# Mutating a nanobody against Jannaschia acetolactate synthase

The target is acetolactate synthase from Jannaschia, possibly just one domain of it.

Target sequence: MIRVAALLLAVATPVVAQETIPSGQALVLWEVMWERIEGGGTQAVLRFIAPGVAREGGTVGPEAALTDLDWLCATHAVPLSRLPAARADSVVITMMDRPVPRGVTDPDATQYFGLYTIENGECSPEDY

Starting nanobody, numbered sequentially like the target: EVQLVESGGGLVQAGGSLRLSCVASGINASTNYMAWYRQPPGNERDWVATIVANQPLYADSVKGRFTVSRDNAKNTLYLQMNSLEPEDTATYYCWDLLNDIWGQGTLVTVSS

Predicted complex (target, then binder):
């Protein structure tokens, strides 16, 4: 009489501790801009092209994309924020399967966003 | 592993110009997230210029005199330095933000 199959659920590793992007996807920083926030202050916007998040032909799903955004904040936004001319009060990181102009909705494109603040060299995700 | 090699330093008179190059090589080498720093004699390294994606950024002390640019086909970052002043005398380094790698530096000496 045969028993038992143990079902192991893999838990995603902490994204901040890894030296490579968690999903393994290729991506390119396509555009960076600084925008004035209502009420005074500056927001840095880092916009990546990541073909892997495409709805068709992509290999990176929503959960992995969100984990990748946290990693990009720690590895790209934090070092950038240490440059005096690049200081910002908050950071938006965008991941798009194709170029989409800032502020445009494109129903054919896949986009993921993360909003962060950086305090003491650490990214803190912001609620909406 | 990424390696960075700076070149183009030398002795120049005040008011003159120099063009520095930083060649990136190795696996994952890229010029998309690179910066120029300089270390004046006896001082800490100071940020000079960065190019990130499509956006050049400059320290106030070099705006209008220095221009950062890149040639992605050659994995090369450039710093065009015009209207040089004795205070620009320093060892100039390039830095790869993503890999946290520095070059060995190139000396620029500006005589009066």
């Amino acid at each position: 009489m045969i028993r038992v199959a143990a079902l192991l659920l893999a838990v995603a590793t902490p994204v901040v501790a890894q030296e490579t992007i968690p999903s393994g996807q290729a991506l390119v920083l396509w555009e960076v801009m600084w925008e004035r926030i209502e009420g005074g202050g500056t927001q840095a916007v880092l916009r990546f092209i990541a073909p892997g998040v495409a709805r068709e032909g992509g290999t990176v799903g929503p959960e992995a994309a969100l984990t990748d955004l946290d990693w990009l904040c720690a590895t790209h936004a934090v070092p950038l924020s240490r440059l005096p001319a690049a200081r910002a009060d908050s950071v938006v990181i965008t991941m798009m399967d194709r170029p989409v102009p800032r502020g445009v909705t494109d129903p054919d494109a896949t986009q993921y966003f993360g909003l962060y603040t950086i305090e003491n060299g650490e990214c803190s995700p912001e609620d909406y | 592993e990424v390696q960075l090699v700076e070149s183009g330093g030398g002795l120049v008179q005040a008011g003159g110009s120099l063009r520095l190059s930083c060649v990136a090589s190795g696996i994952n080498a890229s010029t998309n997230y690179m910066a120029w720093y300089r270390q004046p004699p006896g001082n800490e390294r100071d940020w000079v210029a960065t190019i990130v994606a499509n956006q050049p950024l400059y320290a106030d002390s070099v705006k209008g005199r220095f221009t950062v640019s890149r040639d992605n086909a050659k994995n090369t970052l450039y710093l065009q330095m015009n209207s040089l002043e004795p205070e620009d005398t320093a060892t100039y380094y390039c830095w790869d933000l993503l890999n946290d790698i520095w070059g060995q530096g190139t000396l620029v000496t500006v005589s009066s």

All structures and binding effects here are computed, and would need experiments to confirm them.

## Design 1: L57->Q

In the starting nanobody, our first reference, L57 in CDR2 rests against the target's W34. Predicted affinity following L57->Q turns out lower. The variant has no reliable pose, but a polar amide is probably a poorer partner than leucine for the tryptophan ring.

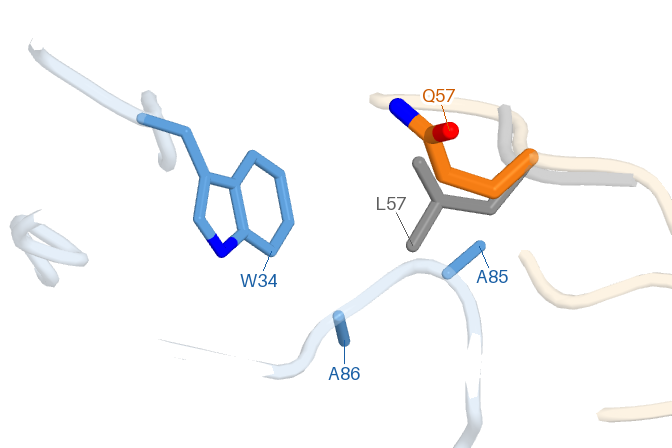
L57->Q laid onto the reference pose near W34, A85 and A86, with the old side chain gray, the new one orange and target residues blue. Here and below, any dashes link polar atoms that lie close in one sampled model; the text counts only contacts that most of the models share.

## Design 2: Y33->G

Y33 in CDR1 lies against the target's L29 and H76. Y33->G may render the binder less potent than the reference, according to the prediction. No convincing pose emerges. Glycine removes the whole side chain, which presumably leaves a gap and also loosens the backbone.

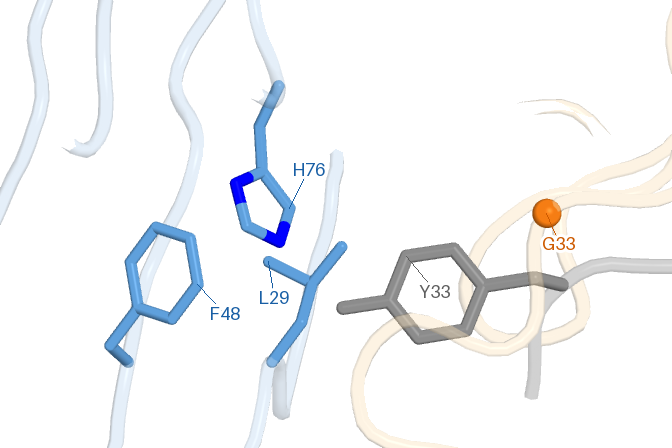
Y33->G with target residues L29, F48 and H76.

## Design 3: A53->P

A53 in CDR2 touches L29 on a target strand. When A53->P is introduced, predicted binding holds about steady, so the reference stays. Proline keeps the L29 contact and adds W30. The loop seems to tolerate the ring without profiting from the extra contact.

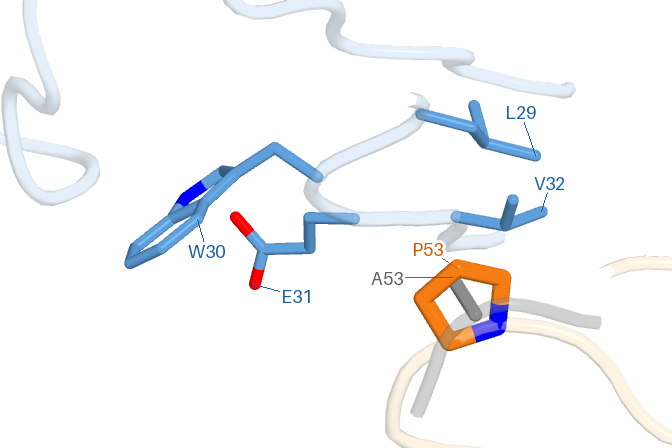
A53->P beside target residues L29, W30, E31 and V32.

## Design 4: A53->I + N54->Y + L57->W

In CDR2, A53 meets the target's L29, N54 only grazes W30, and L57 sits on W34. After these three mutations, the binder is expected to lose affinity relative to the reference. The complex cannot be placed with confidence. Three larger side chains may crowd the target strand, though none can be singled out.

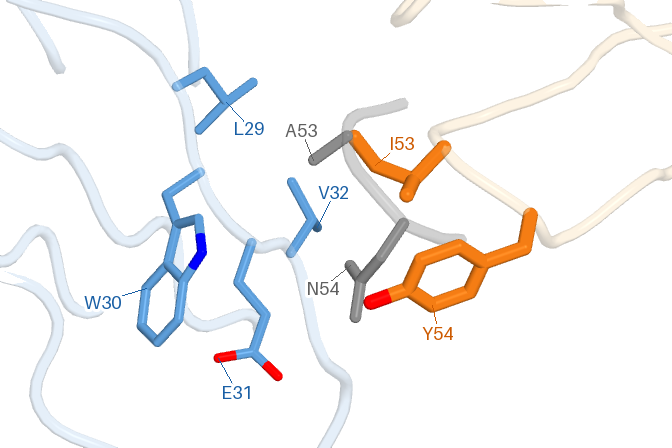
The A53->I + N54->Y mutations near target residues L29, W30, E31 and V32.

## Design 5: L97->A

L97 in CDR3 contacts P79 on a target helix. Variant L97->A behaves as a greatly improved binder in the prediction and becomes the reference.

A97 touches both P79 and L83 and makes a backbone hydrogen bond with the target's R82. Elsewhere, binder Y33 gains a hydrogen bond to H76 and a contact with L83, while binder T50 hydrogen-bonds to the backbone of P84. The smaller side chain probably lets the whole binding face settle more snugly.

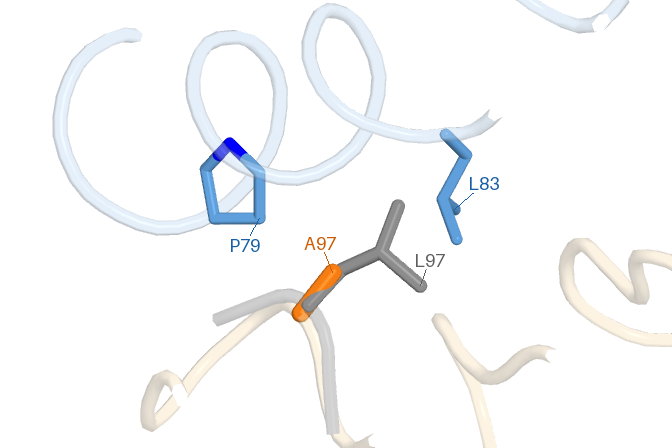
L97->A by target residues P79 and L83, with the old binder laid onto the new pose.

## Design 6: L98->K

With A97 in place, its CDR3 neighbor L98 leans on the target's P79. Computed affinity following L98->K turns out higher, and this becomes the reference.

K98 keeps the P79 contact, forms a salt bridge with the target's E19 and makes a backbone hydrogen bond with R82. Lysine likely suits the spot because its hydrocarbon stem can cover proline while its charged tip reaches polar partners. The gain comes even though binder T50 loses its hydrogen bond to P84 and binder V52 its contact with W34.

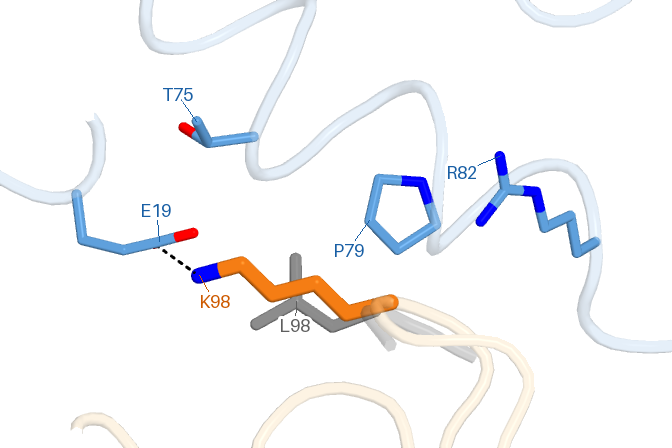
L98->K among target residues E19, T75, P79 and R82, with the old binder laid onto the new pose.

## Design 7: Y33->R + Q55->N + A97->N

Binder Y33 now hydrogen-bonds to the target's H76 and nestles against H76, P79, L80 and L83. Q55 in CDR2 touches V32 and W34, and A97 contacts P79, R82 and L83, with its backbone bond to R82. The prediction is that this trio may render the binder far less potent than the reference. There is no trustworthy pose. Putting charged or polar groups at 33 and 97, against a largely nonpolar patch, is a plausible cause, but this design cannot separate the mutations.

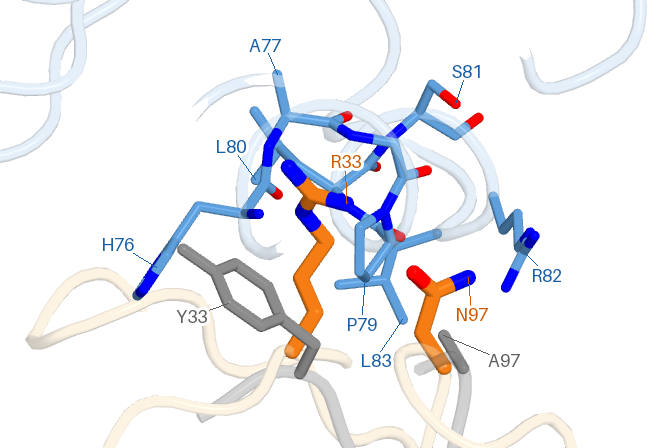
The Y33->R + A97->N mutations laid onto the reference pose along target residues H76 to L83.

## Design 8: A97->L

This restores the original leucine where A97 fits against the target's P79, R82 and L83. When A97->L is introduced into the reference, predicted binding declines sharply.

L97 still touches P79 and L83 and keeps the backbone bond to R82, so that bond alone cannot account for alanine's advantage. The packing against R82 goes, and binder Y33, W47 and L57 lose contact with L83, P84 and A85, respectively. Leucine seems to act as a wedge, propping open other parts of the interface.

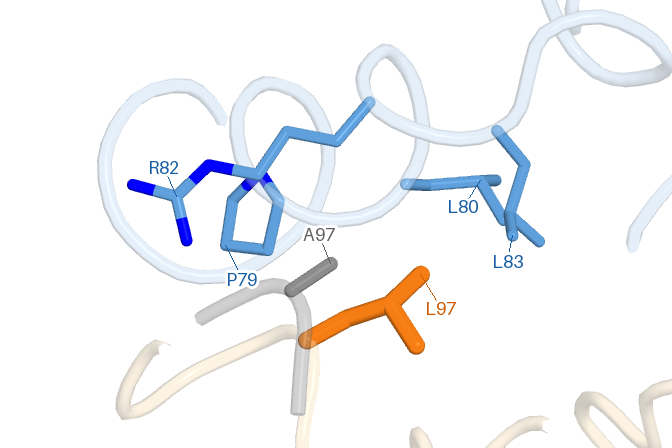
A97->L with target residues P79, L80, R82 and L83.

## Design 9: A35->M

A35 in CDR1 just brushes the target's L83. After A35->M, the binder is predicted to show a large loss in affinity. No dependable pose is found. A light contact need not mean spare room, and methionine may collide with the target or with neighboring binder side chains.

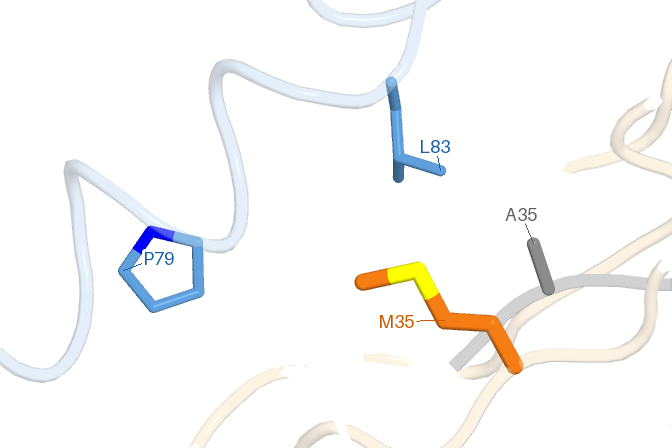
A35->M near target residues P79 and L83.

## Design 10: Y33->R

Here arginine alone replaces the tyrosine that hydrogen-bonds to the target's H76 and covers P79, L80 and L83. Variant Y33->R is modelled as a severely compromised binder. Its pose is unresolved, but burying a positive charge among these nonpolar residues is probably costly. This mutation could suffice to explain design 7, which leaves the effects of the other two unknown.

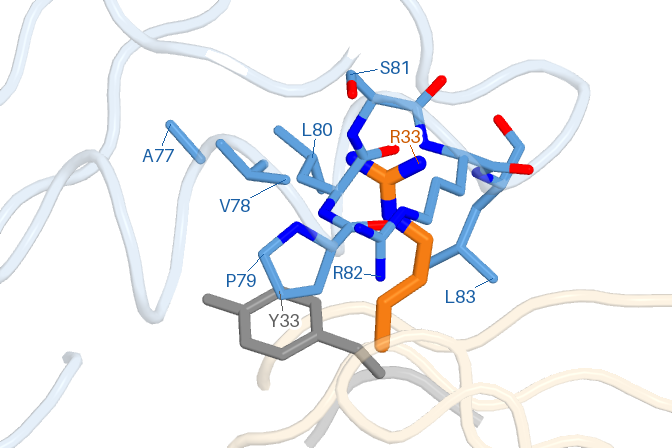
Y33->R laid onto the reference pose beside target residues P79, L80, R82 and L83.

## Design 11: Y33->I

Isoleucine offers a branched, nonpolar substitute for the Y33 ring that spans the target's H76, P79, L80 and L83. Predicted affinity following Y33->I turns out much lower.

I33 reaches only H76 and L80, the hydrogen bond is gone, and the pose shifts. Binder Y37 trades P84 for L83, W95 trades R82 for P79, and L57 loses A86. Even a new salt bridge from binder D100 to the target's R82 does not compensate. Hydrophobicity alone appears insufficient at 33.

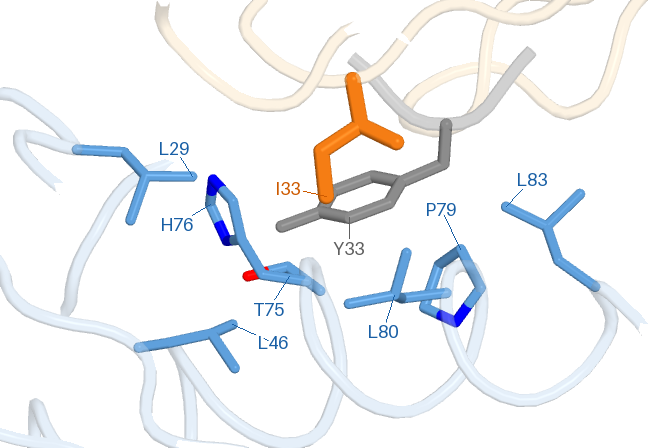
Y33->I with nearby target residues including H76, P79, L80 and L83.

## Design 12: T50->V

T50 in CDR2 sits against the target's L83, and valine swaps its hydroxyl for a methyl. In the modelling, T50->V may render the binder much less potent than the reference. V50 still touches L83, so the contacts don't explain the drop. The hydroxyl may matter, since T50 bonds to the P84 backbone in design 5, but the current reference lacks that bond.

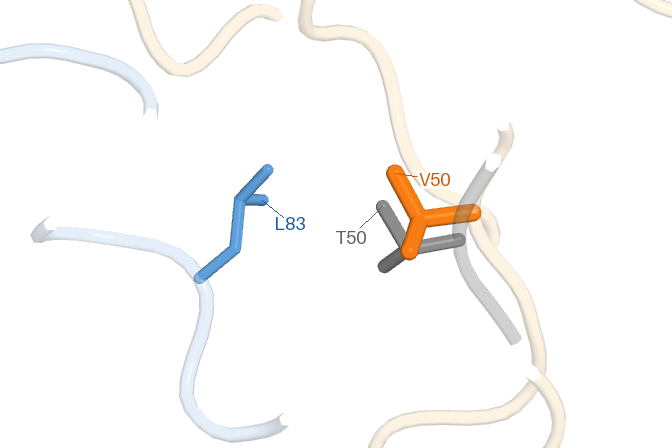
T50->V next to the target's L83.

## Design 13: A97->E

This puts an acid in place of A97, which touches the target's P79, R82 and L83 and has a backbone bond to R82. When A97->E is introduced, computed binding declines steeply.

E97 forms a salt bridge with R82 and stays on P79, but gives up L83 and the backbone bond. Binder Y33 loses its hydrogen bond to H76, Y37 loses P84 and L57 loses A85. As with leucine, extra bulk probably spoils the fit, and the charge pairing does not repay it.

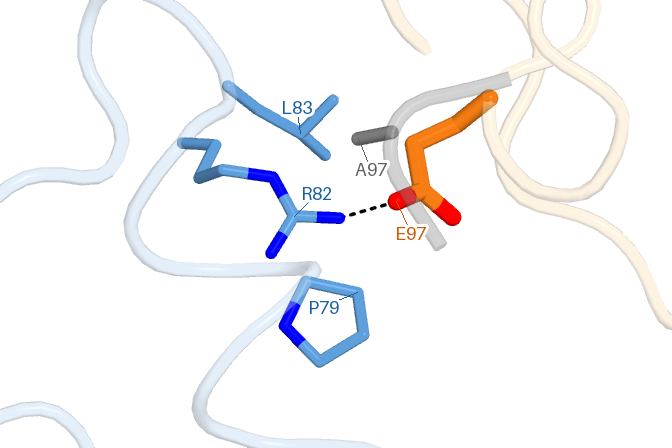
A97->E with target residues P79, R82 and L83.

## Design 14: Y33->L

Leucine takes the place of Y33, with its hydrogen bond to the target's H76 and its broad contact with P79, L80 and L83. After Y33->L, the expected affinity falls far below that of the reference. The pose is uncertain. Leucine branches farther from the backbone than isoleucine, yet likewise lacks a flat ring and a hydrogen-bonding group, which may be why both fall short.

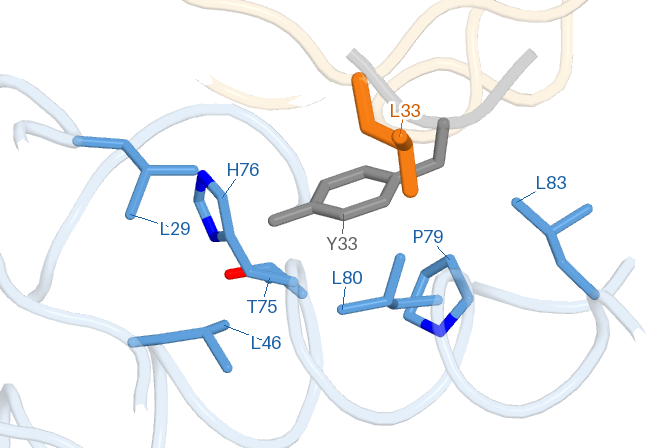
Y33->L with nearby target residues including H76, P79, L80 and L83.

## Design 15: Y33->V

Valine is a smaller replacement for the same tyrosine, set against the target's H76, P79, L80 and L83. Variant Y33->V behaves as a much poorer binder in the prediction. No clear binding mode appears. Valine is probably too short to span the patch, and its side chain cannot hydrogen-bond to H76.

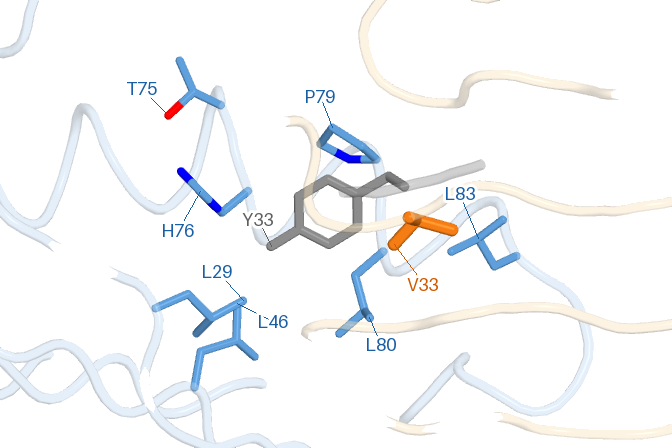
Y33->V laid onto the reference pose near target residues H76, P79, L80 and L83.

## Design 16: A53->L + Q55->S + L57->M

In CDR2, A53 contacts the target's L29, E31 and V32, Q55 contacts V32 and W34, and L57 contacts W34, A85 and A86. Predicted affinity following these mutations turns out higher, and all three carry forward into the new reference.

L53 and M57 keep their predecessors' partners, while S55 touches only W34. Binder N32 and Y33 gain contact with L29, and T50 recovers its hydrogen bond to the P84 backbone. Meanwhile, Y33 loses P79, V52 loses L80, and K98 loses its salt bridge to E19, so that bridge appears dispensable here. Redistributing bulk along CDR2 may seat it better on the strand, but no single mutation can be credited.

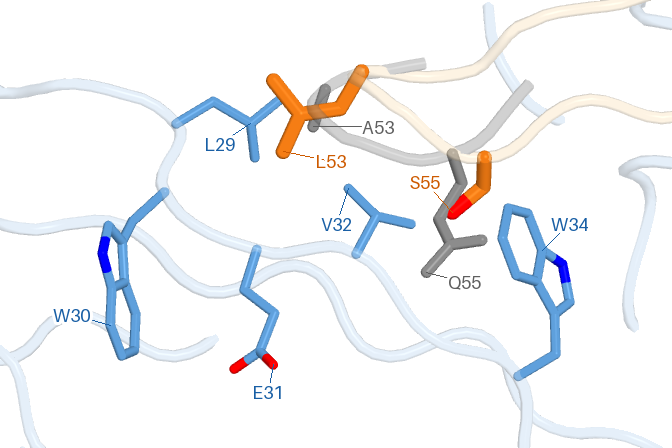
The A53->L + Q55->S mutations along target residues L29, W30, E31, V32 and W34.

## Design 17: Y33->H

In this reference, Y33 touches the target's L29, H76, L80 and L83 and hydrogen-bonds to H76. Y33->H may render the binder less potent, going by the prediction.

H33 bonds to the H76 backbone and contacts H76, P79 and L83, but misses L29 and L80. Binder V52 picks up L80 and K98 packs against T75, while A97 loses P79. A smaller polar ring seems to do part of tyrosine's job, which would fit a milder loss than with isoleucine, leucine or valine, although those use a different reference.

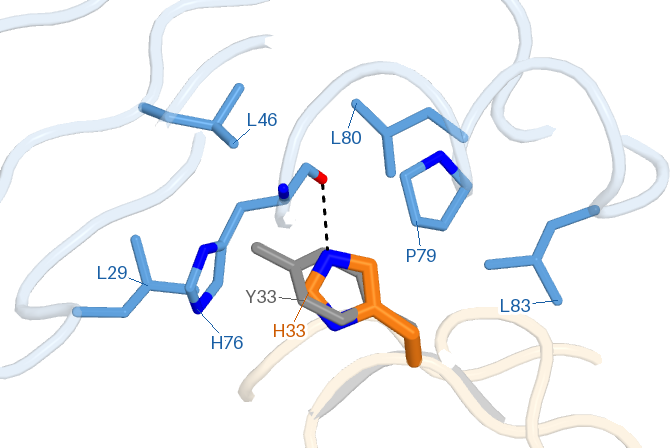
Y33->H with nearby target residues including L29, H76, P79, L80 and L83.

## Design 18: Y33->D + V52->L + L53->I

Binder Y33 spans the target's L29, H76, L80 and L83 and hydrogen-bonds to H76. In CDR2, V52 touches V32 and W34, and L53 touches L29, E31 and V32. When all three mutations are introduced, predicted binding declines heavily.

The nanobody adopts a different pose. D33 contacts and hydrogen-bonds to H76 alone, L52 moves to L29 and H76, and I53 moves to F48 and H76. Losing the tyrosine ring is a likely contributor given the single mutations, but the CDR2 changes may share the blame.

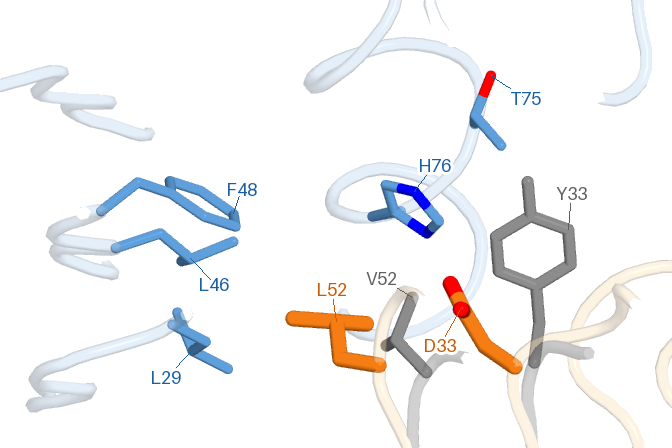
The Y33->D + V52->L mutations near target residues L29, F48 and H76, with the old binder laid onto the new pose.

## The resulting nanobody

The best overall is design 16, which carries A53->L + Q55->S + L57->M + L97->A + L98->K. It is predicted to bind far better than the starting nanobody, with a confidently modelled interface.

Final sequence: EVQLVESGGGLVQAGGSLRLSCVASGINASTNYMAWYRQPPGNERDWVATIVLNSPMYADSVKGRFTVSRDNAKNTLYLQMNSLEPEDTATYYCWDAKNDIWGQGTLVTVSS

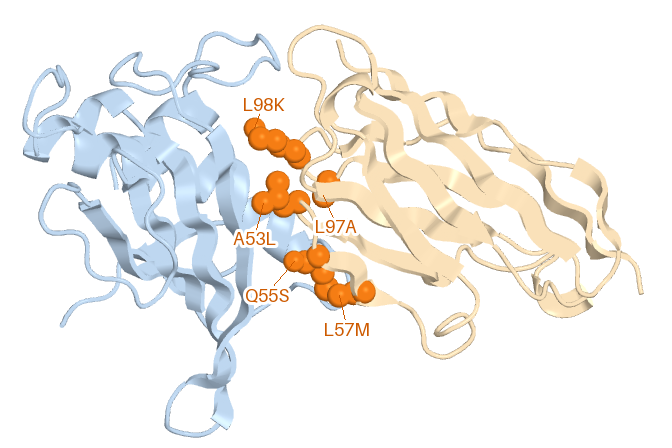
The whole final complex, with the target pale blue, the binder pale orange and side chains that differ from the start as orange spheres.

## What this target wants from a binder

The predictions favor a close fit over the target's H76, P79, L80 and L83. Tyrosine at binder position 33 outperforms every replacement tried, probably because it combines a broad ring with a hydrogen bond to H76. Position 97 is best as alanine, apparently leaving room for P79 and L83, and alanine also beats methionine at 35. Lysine is favored over leucine at 98, where it ends up against H76 and P79 and hydrogen-bonded to the T75 backbone.

On the target strand from L29 to W34, the predictions favor mostly nonpolar CDR2 contacts: V52, with L53, S55 and M57 supported only as a set. Threonine is preferred over valine at 50, beside the target's L83 and P84. Binder Y37 and W47 cover the loop around P84, and W95 covers R82 and L83, though none of these is tested by mutation.

The changes to avoid, on these predictions, are replacing Y33, adding bulk at 35 or 97, removing the hydroxyl at 50 and putting glutamine at 57. A new salt bridge to the target's R82 does not appear worth disturbing the surrounding packing.